# Designing an antibody against peptide-methionine (R)-S-oxide reductase

Target: MSETDERDPSELTDEEWRERLSEEEYRVLRESGTEAKFSGEYVDHHPDDGEYRCRACGTVLFEAETKYESGCGWPAFYAAEEDSVTTTIDTSHGMRRTEVRCANCDSHLGHVFDDGPEPTGKRFCINSVAMEYDEE

Starting Fv, numbered sequentially along each chain: VH: QVQLQQPGSELVRPGASVKLSCKASGYENPYSAIHWVKQRPGQGLEWIGNILIVYGLPNYNEKFKRKATLTVDTSSNTAYMELSSLTSEDSAVYFCTVSRLDYWGQGTSVTVSS VL: DVVMTQTPLSLPVSLGDQASISCRSSQSVRNSFSNTNLHWYLQKPGQSPKLLIYKVSNRASGVPDRFSGSGSGTDFTLKISRVEAEDLGVYFCSQRVKKKITFGGGTKLEIK

Modelled complex:
């Protein structure tokens, strides 16, 4: 269940985010943390229908149809929804990766790689705690 | 700043096909889409479909699925819509616009005439 | 599919009058997080549509404050508090639900 606050997410303070999110959700979404490999609720979650939304702001990020088994240890998707994400270069941990953030609230979601399947060639590896599944 | 360039007009024969272009510049999000909209003279707007630029992945209004084919050339930042098996009902202005429908091309007027 | 019904089809006014245009959807246009992708456009003859109001009530850049939008659920209204000559043309609403976009049939704002 997402928040019903109509305020622009960019106007929320860190304290307000801490009040809305669990400690682990805050660490991942707002502090760019990564959940442990194979630990997330949605790693082995394979619904036929529905959507995965940003846990912080509720923006639809991925359709269940685009989820696939990648073996990467996090939920993987081959396509993000129109205007749902932005990307930046991430050089943390001695690696050069493309970070994926929610376009609406700028929360950290995970990373995208160019080794994904057809039709896009993209692999979005996304932290489970950064998402909320909605079967509607 | 987003700009979308479309040719002004196309005159085509019934039964033929036409490929309309929409050259985009200035967009900020690579995960954006180009949308196509039809307007017949004196009538309202009909959404044809969109194409996600970075993937080349189209979505169609079911009404246009057998009429329109959407593609993108990422090297030239140009979206294309091909209309097939043209009839007089395809005579219209065709606009391209961006994901949030806040920047529109000037439209291409397609006239289907013998 | 969502059907957008726009009324009236023609709205004759005198300059300086208030104008009110209605758009009704066949189903709720609210997405699952209370965002509503209901937008209003003005199209003048020979021109492409121009965005006036996005997400029900937000004025686009450069749009005068005499334009306001309101509504929720299935019923939405565009108001012009004092019509000026530059406001004449055809107004459209649009909505987006599950990737599909539907437009209202249009309202021609014209001089009485």
């Amino acid at each position: 269940m997402s928040e019903t606050d109509e305020r622009d997410p960019s106007e929320l303070t860190d304290e307000e985010w801490r009040e809305r999110l669990s400690e682990e959700e805050y660490r991942v979404l707002r502090e760019s943390g990564t959940e442990a490999k194979f630990s997330g609720e949605y790693v082995d979650h394979h619904p036929d229908d529905g959507e995965y939304r940003c846990r912080a702001c509720g923006t639809v990020l991925f359709e269940a149809e685009t989820k696939y088994e990648s073996g990467c240890g996090w939920p993987a998707f081959y396509a993000a929804e129109e205007d749902s994400v932005t990307t930046t270069i991430d050089t943390s941990h001695g690696m050069r990766r493309t970070e994926v953030r929610c376009a609406n609230c700028d929360s950290h979601l995970g990373h995208v790689f160019d080794d994904g399947p057809e039709p896009t060639g993209k692999r979005f590896c996304i932290n489970s705690v950064a998402m909320e599944y909605d079967e509607e | 700043q987003v700009q979308l360039q479309q040719p002004g007009s196309e005159l085509v024969r019934p039964g033929a096909s036409v490929k309309l272009s929409c050259k985009a510049s200035g967009y900020e999000n690579p995960y954006s889409a180009i949308h196509w909209v039809k307007q017949r003279p004196g009538q309202g707007l009909e959404w044809i479909g969109n194409i996600l630029i970075v993937y080349g992945l189209p979505n169609y209004n079911e009404k246009f699925k057998r009429k329109a084919t959407l593609t993108v050339d990422t090297s030239s930042n140009t979206a294309y819509m091909e209309l097939s098996s043209l009839t007089s009902e395809d005579s219209a202005v065709y606009f391209c616009t961006v994901s949030r429908l806040d920047y529109w091309g000037q439209g291409t007027s397609v006239t289907v005439s013998s | 599919d969502v059907v957008m019904t726009q009324t009236p089809l023609s709205l004759p006014v005198s300059l300086g009058d208030q104008a009110s245009i209605s758009c009704r959807s066949s189903q709720s246009v609210r997405n699952s997080f209370s965002n509503t992708n209901l937008h209003w456009y003005l199209q003048k003859p020979g021109q492409s549509p121009k965005l006036l109001i996005y997400k029900v009530s937000n004025r686009a850049s450069g749009v005068p404050d005499r334009f306001s939008g309101s509504g929720s659920g299935t019923d939405f209204t565009l108001k012009i508090s004092r019509v000026e000559a530059e406001d004449l043309g055809v107004y459209f609403c649009s909505q987006r639900v599950k990737k599909k976009i539907t437009f209202g049939g249009g309202t021609k704002l014209e001089i009485k």

All structures and binding outcomes here are computed, not measured.

## Heavy-chain N to D at position 50, L to Q at 52, L to F at 57, R to K at 100

Problem: What do these swaps do to predicted affinity?

Solution: They reduce it sharply, leaving no reliable pose. In the starting design, CDR-H2 residues N50 and L52 hydrogen-bond and pack with target E82, L57 meets target P119, and R100 grazes target D83. D50 may repel E82, though no swap is tested alone.

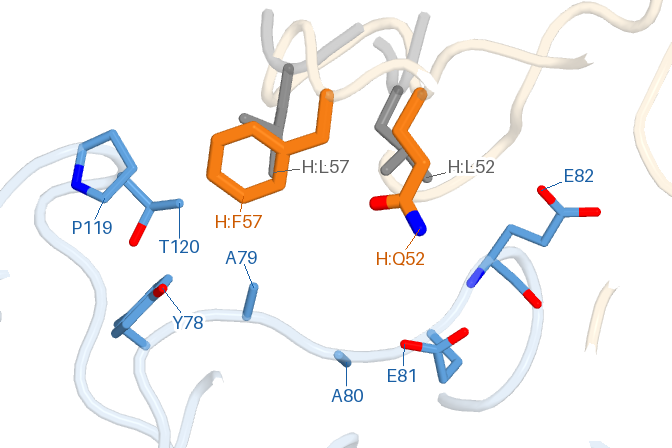
Heavy-chain L to F at 57 and L to Q at 52 near target E82 and P119, with old side chains gray, new orange and target blue. Each close-up shows one of several predicted models, with close polar atoms joined by dashes; the description keeps to bonds found in a majority of the models.

## Heavy-chain Y to L at position 31, L to D at 57

Problem: Do these swaps affect predicted binding?

Solution: They seem to: it weakens greatly, and the model cannot place the binder confidently. Y31 in CDR-H1 had covered target strand residues V85, T87 and F124. Shrinking it while putting charge beside target P119 probably spoils two nonpolar contacts.

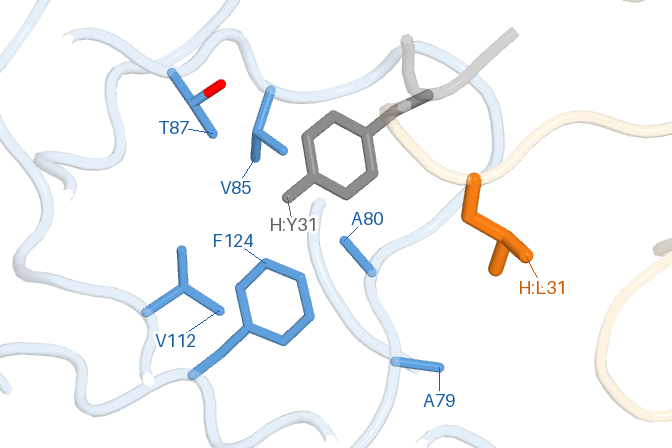
Heavy-chain Y to L at 31 near target V85, T87 and F124.

## Heavy-chain Y to F at position 55, R to K at 100; light-chain F to P at 33, K to R at 98

Problem: What is the predicted binding outcome?

Solution: No meaningful shift, so the starting design stays. Heavy-chain F55 keeps most of its packing but loses target K122 and the hydrogen bond to target A80's backbone; K100 still grazes target D83. Light-chain P33 trades target S2 for E3, while R98 and R30 gain salt bridges to target E51 and E6. Gains and losses may cancel.

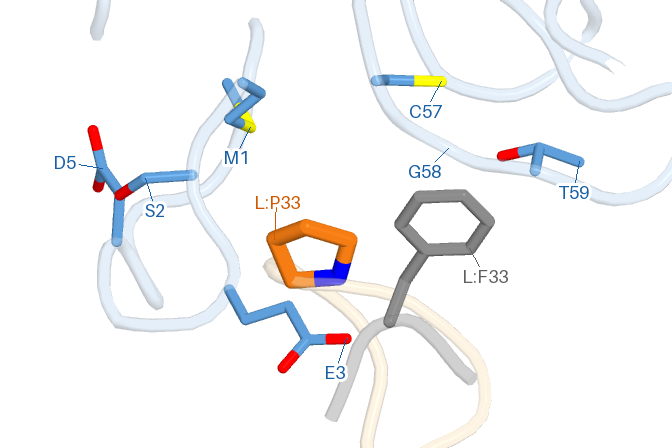
Light-chain F to P at 33 near target S2 and E3.

## Heavy-chain S to N at position 32, Y to E at 55

Problem: How would you describe the impact on predicted binding?

Solution: Strongly negative, with no dependable pose. S32 had hydrogen-bonded target D83, and Y55 lay against target A79, T120, K122 and F124. Glutamate plausibly suits that patch poorly, replacing a broad ring with charge.

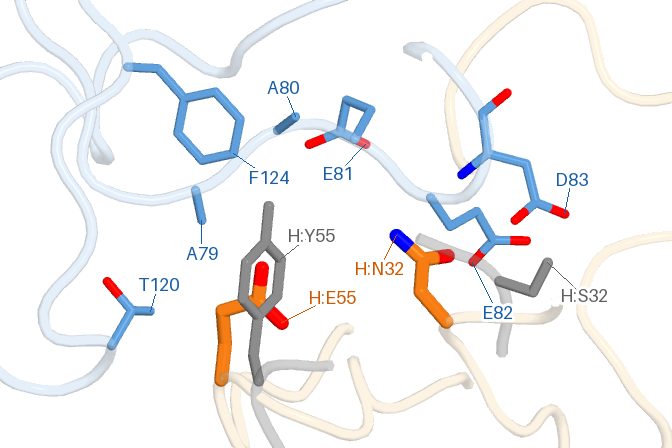
Heavy-chain Y to E at 55 and S to N at 32 near target A79, D83 and F124.

## Heavy-chain L to M at position 52; light-chain S to N at 32, F to N at 33, K to R at 98

Problem: Is this mutant predicted to bind less or more avidly than the current lead?

Solution: More avidly, and it becomes the lead. Heavy-chain M52 packs against target E82 as leucine did. The CDR-L1 pair leaves target S2 for faint contacts around R53, and light-chain R98 holds nothing steadily. These contacts do not explain the gain.

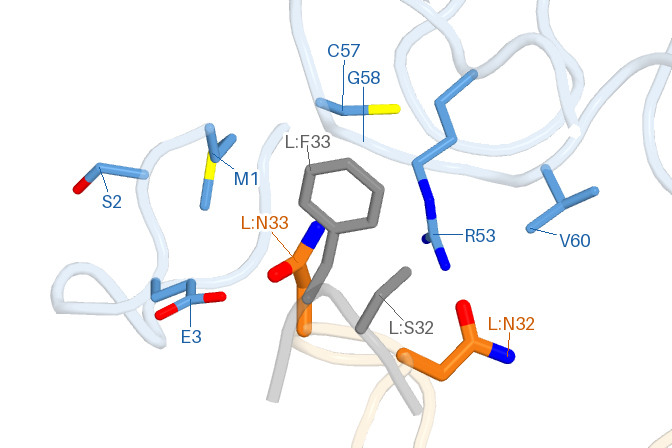
Light-chain F to N at 33 and S to N at 32 near target S2, R53 and C57.

## Heavy-chain Y to V at position 31, S to A at 32; light-chain S to Q at 34

Problem: What do these swaps do to predicted affinity?

Solution: They reduce it. Heavy-chain V31 keeps its backbone bond to target D83 but seems too short to reach T87 and F124. Heavy-chain A32 loses its hydrogen bond to D83, and N29 loses its bond to target V85. Light-chain position 34 has no stable contact either way.

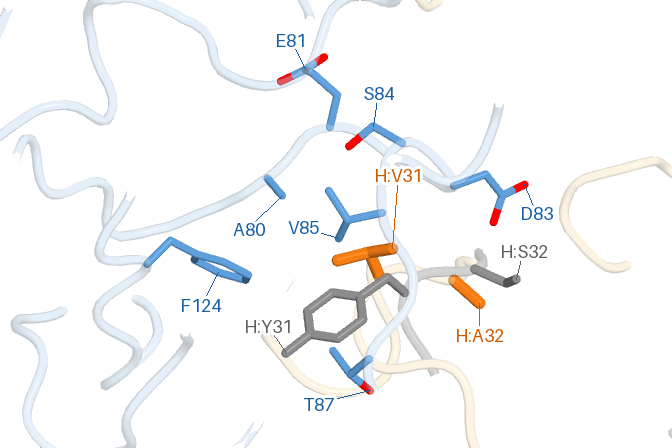
Heavy-chain Y to V at 31 and S to A at 32 near target D83, V85 and F124.

## Heavy-chain H to Y at position 35, N to Y at 50, S to A at 99

Problem: Do these swaps affect predicted binding?

Solution: They seem to: it weakens greatly. All three original residues hydrogen-bond target E82, and S99 in CDR-H3 also bonds target D83. Afterwards only Y35 keeps a bond. Losing donors while adding two bulky rings probably leaves the carboxylate poorly accommodated.

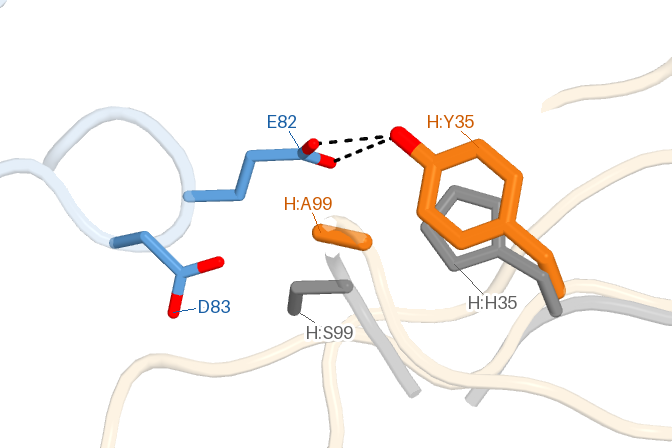
Heavy-chain S to A at 99 and H to Y at 35 near target E82 and D83.

## Heavy-chain N to R at position 29, P to V at 30, Y to L at 31

Problem: What is the predicted binding outcome?

Solution: A reduction. R29 loses the hydrogen bond to target V85's backbone, V30 gives up a faint contact with target T87, and L31 reaches target V85 and F124 but not T87. CDR-H1 appears to grip less well, despite a new salt bridge between light-chain R98 and target E51.

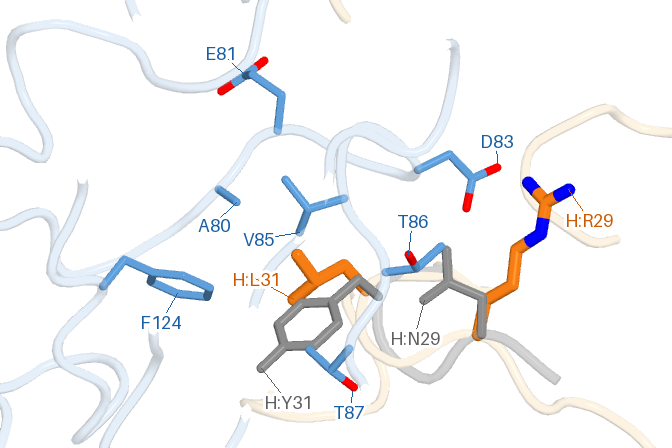
Heavy-chain Y to L at 31 and N to R at 29 near target V85, T87 and F124.

## Heavy-chain Y to M at position 31, A to G at 33, S to G at 99

Problem: How would you describe the impact on predicted binding?

Solution: Negative, most likely. M31 retains tyrosine's partners, and G33 exchanges packing against target E82 for a backbone hydrogen bond. G99 loses the bonds to target E82 and D83. That loss, or glycine's flexibility, could be responsible.

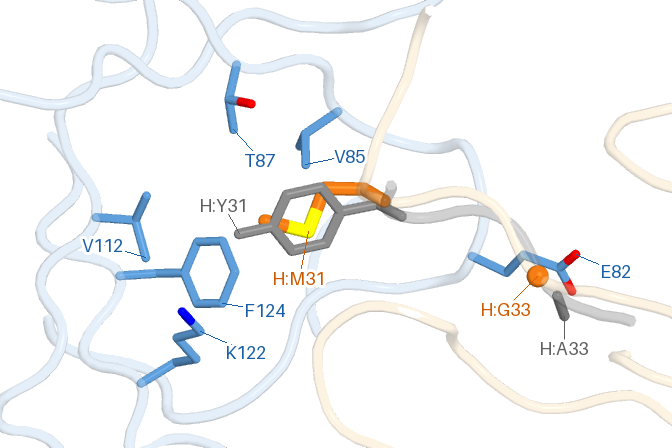
Heavy-chain Y to M at 31 and A to G at 33 near target E82, V85 and F124.

## Heavy-chain E to D at position 28, Y to F at 55; light-chain T to I at 36, R to Y at 96

Problem: Is this mutant predicted to bind less or more avidly than the current lead?

Solution: Less avidly. Heavy-chain F55 again loses target K122 and the A80 hydrogen bond. In CDR-L3, Y96 replaces a salt bridge to target E82 with a hydrogen bond and packing. The other two positions make no lasting contact. Since F55 appeared in a neutral mutant, its missing hydroxyl may be only part of the cause.

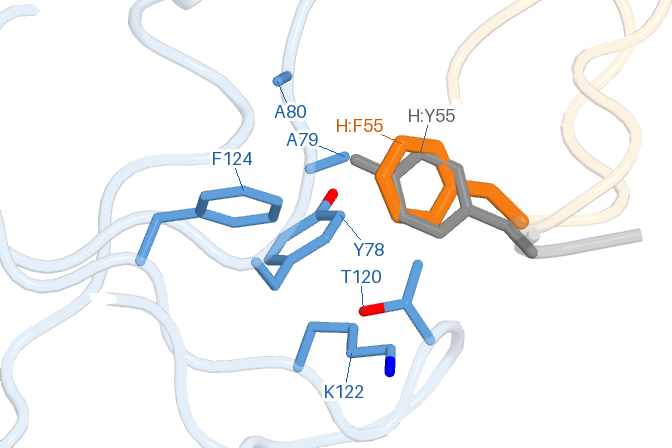
Heavy-chain Y to F at 55 near target A80, K122 and F124.

## Heavy-chain S to A at position 32; light-chain R to Y at 96, K to R at 99

Problem: What do these swaps do to predicted affinity?

Solution: They raise it, giving a new lead. Light-chain K99 bridged target E63 and E81; R99 packs against E63 and bridges E65 and E81. Its broad guanidinium may suit this acidic cluster. Heavy-chain A32 loses its bond to target D83, and light-chain Y96 only brushes target E82. Heavy-chain N50 and S99 stop hydrogen-bonding E82, while R100's backbone starts. A32 and Y96 both appeared in weaker mutants, so context seems to matter.

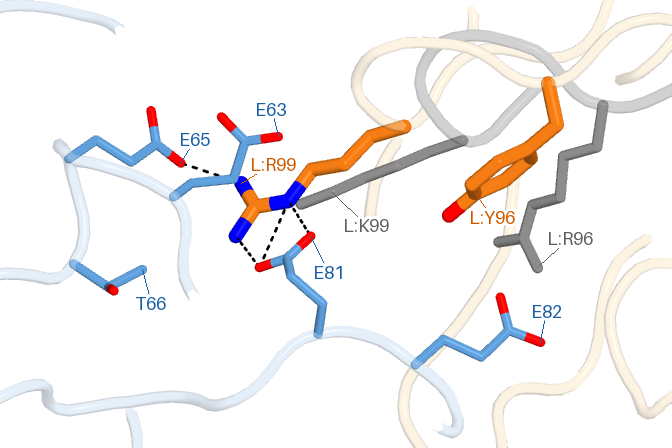
Light-chain K to R at 99 and R to Y at 96 near target E63, E65, E81 and E82.

## Heavy-chain P to E at position 30; light-chain N to Y at 31

Problem: Do these swaps affect predicted binding?

Solution: They seem to: it improves, and both carry forward. Heavy-chain E30 trades packing against target T86 for a hydrogen bond to T87. Light-chain position 31, previously unengaged, now packs against target T59 and V60 and bonds to R53 through its backbone. Light-chain N32 gains target G58 and T59, while R30 leaves both a like-charge approach to R53 and a salt bridge to target D134. A better-seated CDR-L1 may contribute.

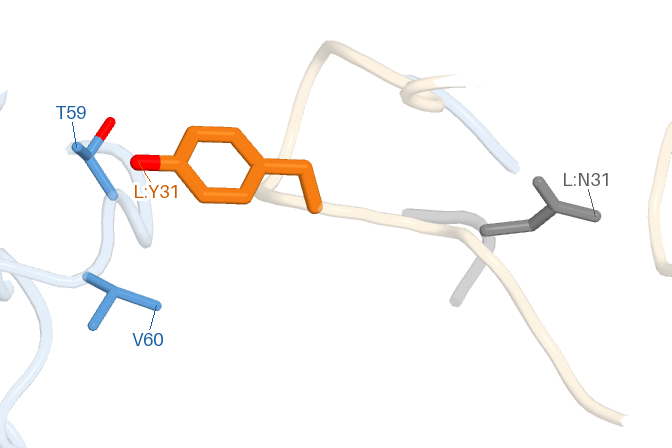
Light-chain N to Y at 31 near target T59 and V60, with the old binder laid onto the new pose.

## Heavy-chain Y to D at position 31, R to S at 100; light-chain N to F at 32, S to Y at 34

Problem: What is the predicted binding outcome?

Solution: A large reduction, with no trustworthy pose. Heavy-chain D31 puts charge where a ring covered target V85 and F124, and S100 removes a long side chain from target E82. Light-chain F32 cannot repeat asparagine's side-chain hydrogen bonding near target T59, and Y34 adds bulk where serine skimmed target D5 to P9. Any of these could hurt.

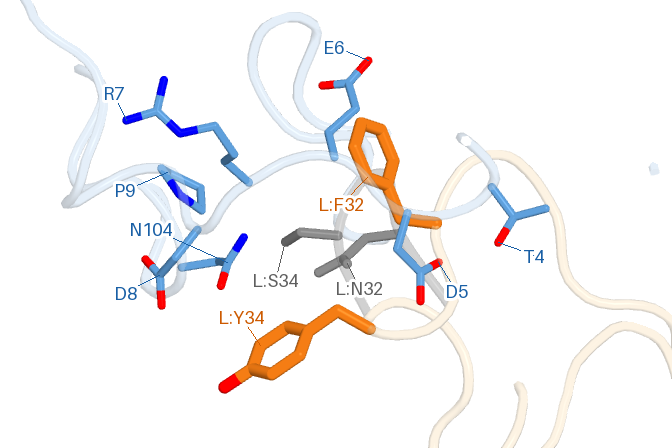
Light-chain N to F at 32 and S to Y at 34 near target D5 to P9, with the mutant laid onto the earlier pose.

## Light-chain R to K at position 98, R to G at 99

Problem: How would you describe the impact on predicted binding?

Solution: Negative, most likely. K98 keeps the hydrogen bond to target E136's backbone but loses the salt bridges to E51 and E63. G99 loses those to target E65 and E81. CDR-L3 probably needs this charge pairing.

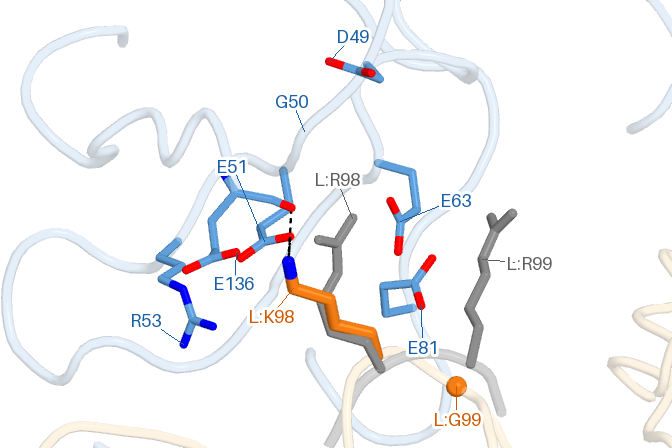
Light-chain R to K at 98 and R to G at 99 near target E51, E63, E81 and E136.

## What this target wants

The best design is the twelfth mutant, predicted to bind far better than the start: VH: QVQLQQPGSELVRPGASVKLSCKASGYENEYAAIHWVKQRPGQGLEWIGNIMIVYGLPNYNEKFKRKATLTVDTSSNTAYMELSSLTSEDSAVYFCTVSRLDYWGQGTSVTVSS VL: DVVMTQTPLSLPVSLGDQASISCRSSQSVRYNNSNTNLHWYLQKPGQSPKLLIYKVSNRASGVPDRFSGSGSGTDFTLKISRVEAEDLGVYFCSQYVRRKITFGGGTKLEIK

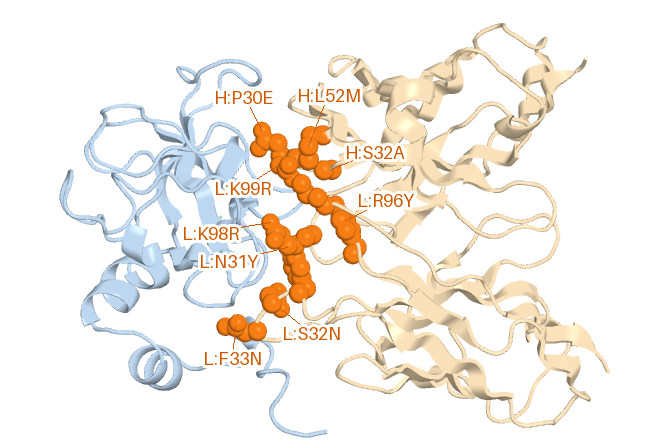
The final complex, target pale blue and binder pale orange, with changed side chains as orange spheres.

The predictions favor tyrosines at heavy-chain 31 and 55, on either side of target F124, with N29 and E30 hydrogen-bonding target V85 and T87. Around target E82 they favor a mix of hydrogen bonding and packing, from heavy-chain A33, H35, M52 and R100 and light-chain Y96. Heavy-chain L57 supplies a nonpolar contact with target P119.

On the light chain, they favor arginines at 98 and 99 facing the target's glutamates, with aromatic Y31 and polar N32 and N33 along the target's C57 to V60 loop.

They disfavor smaller or acidic residues at heavy-chain 31, acids at 50, 55 or 57, bulky rings at 35 and 50 together, and removing the side chain at either chain's position 99. Every mutant combines swaps, so these individual preferences remain inferences.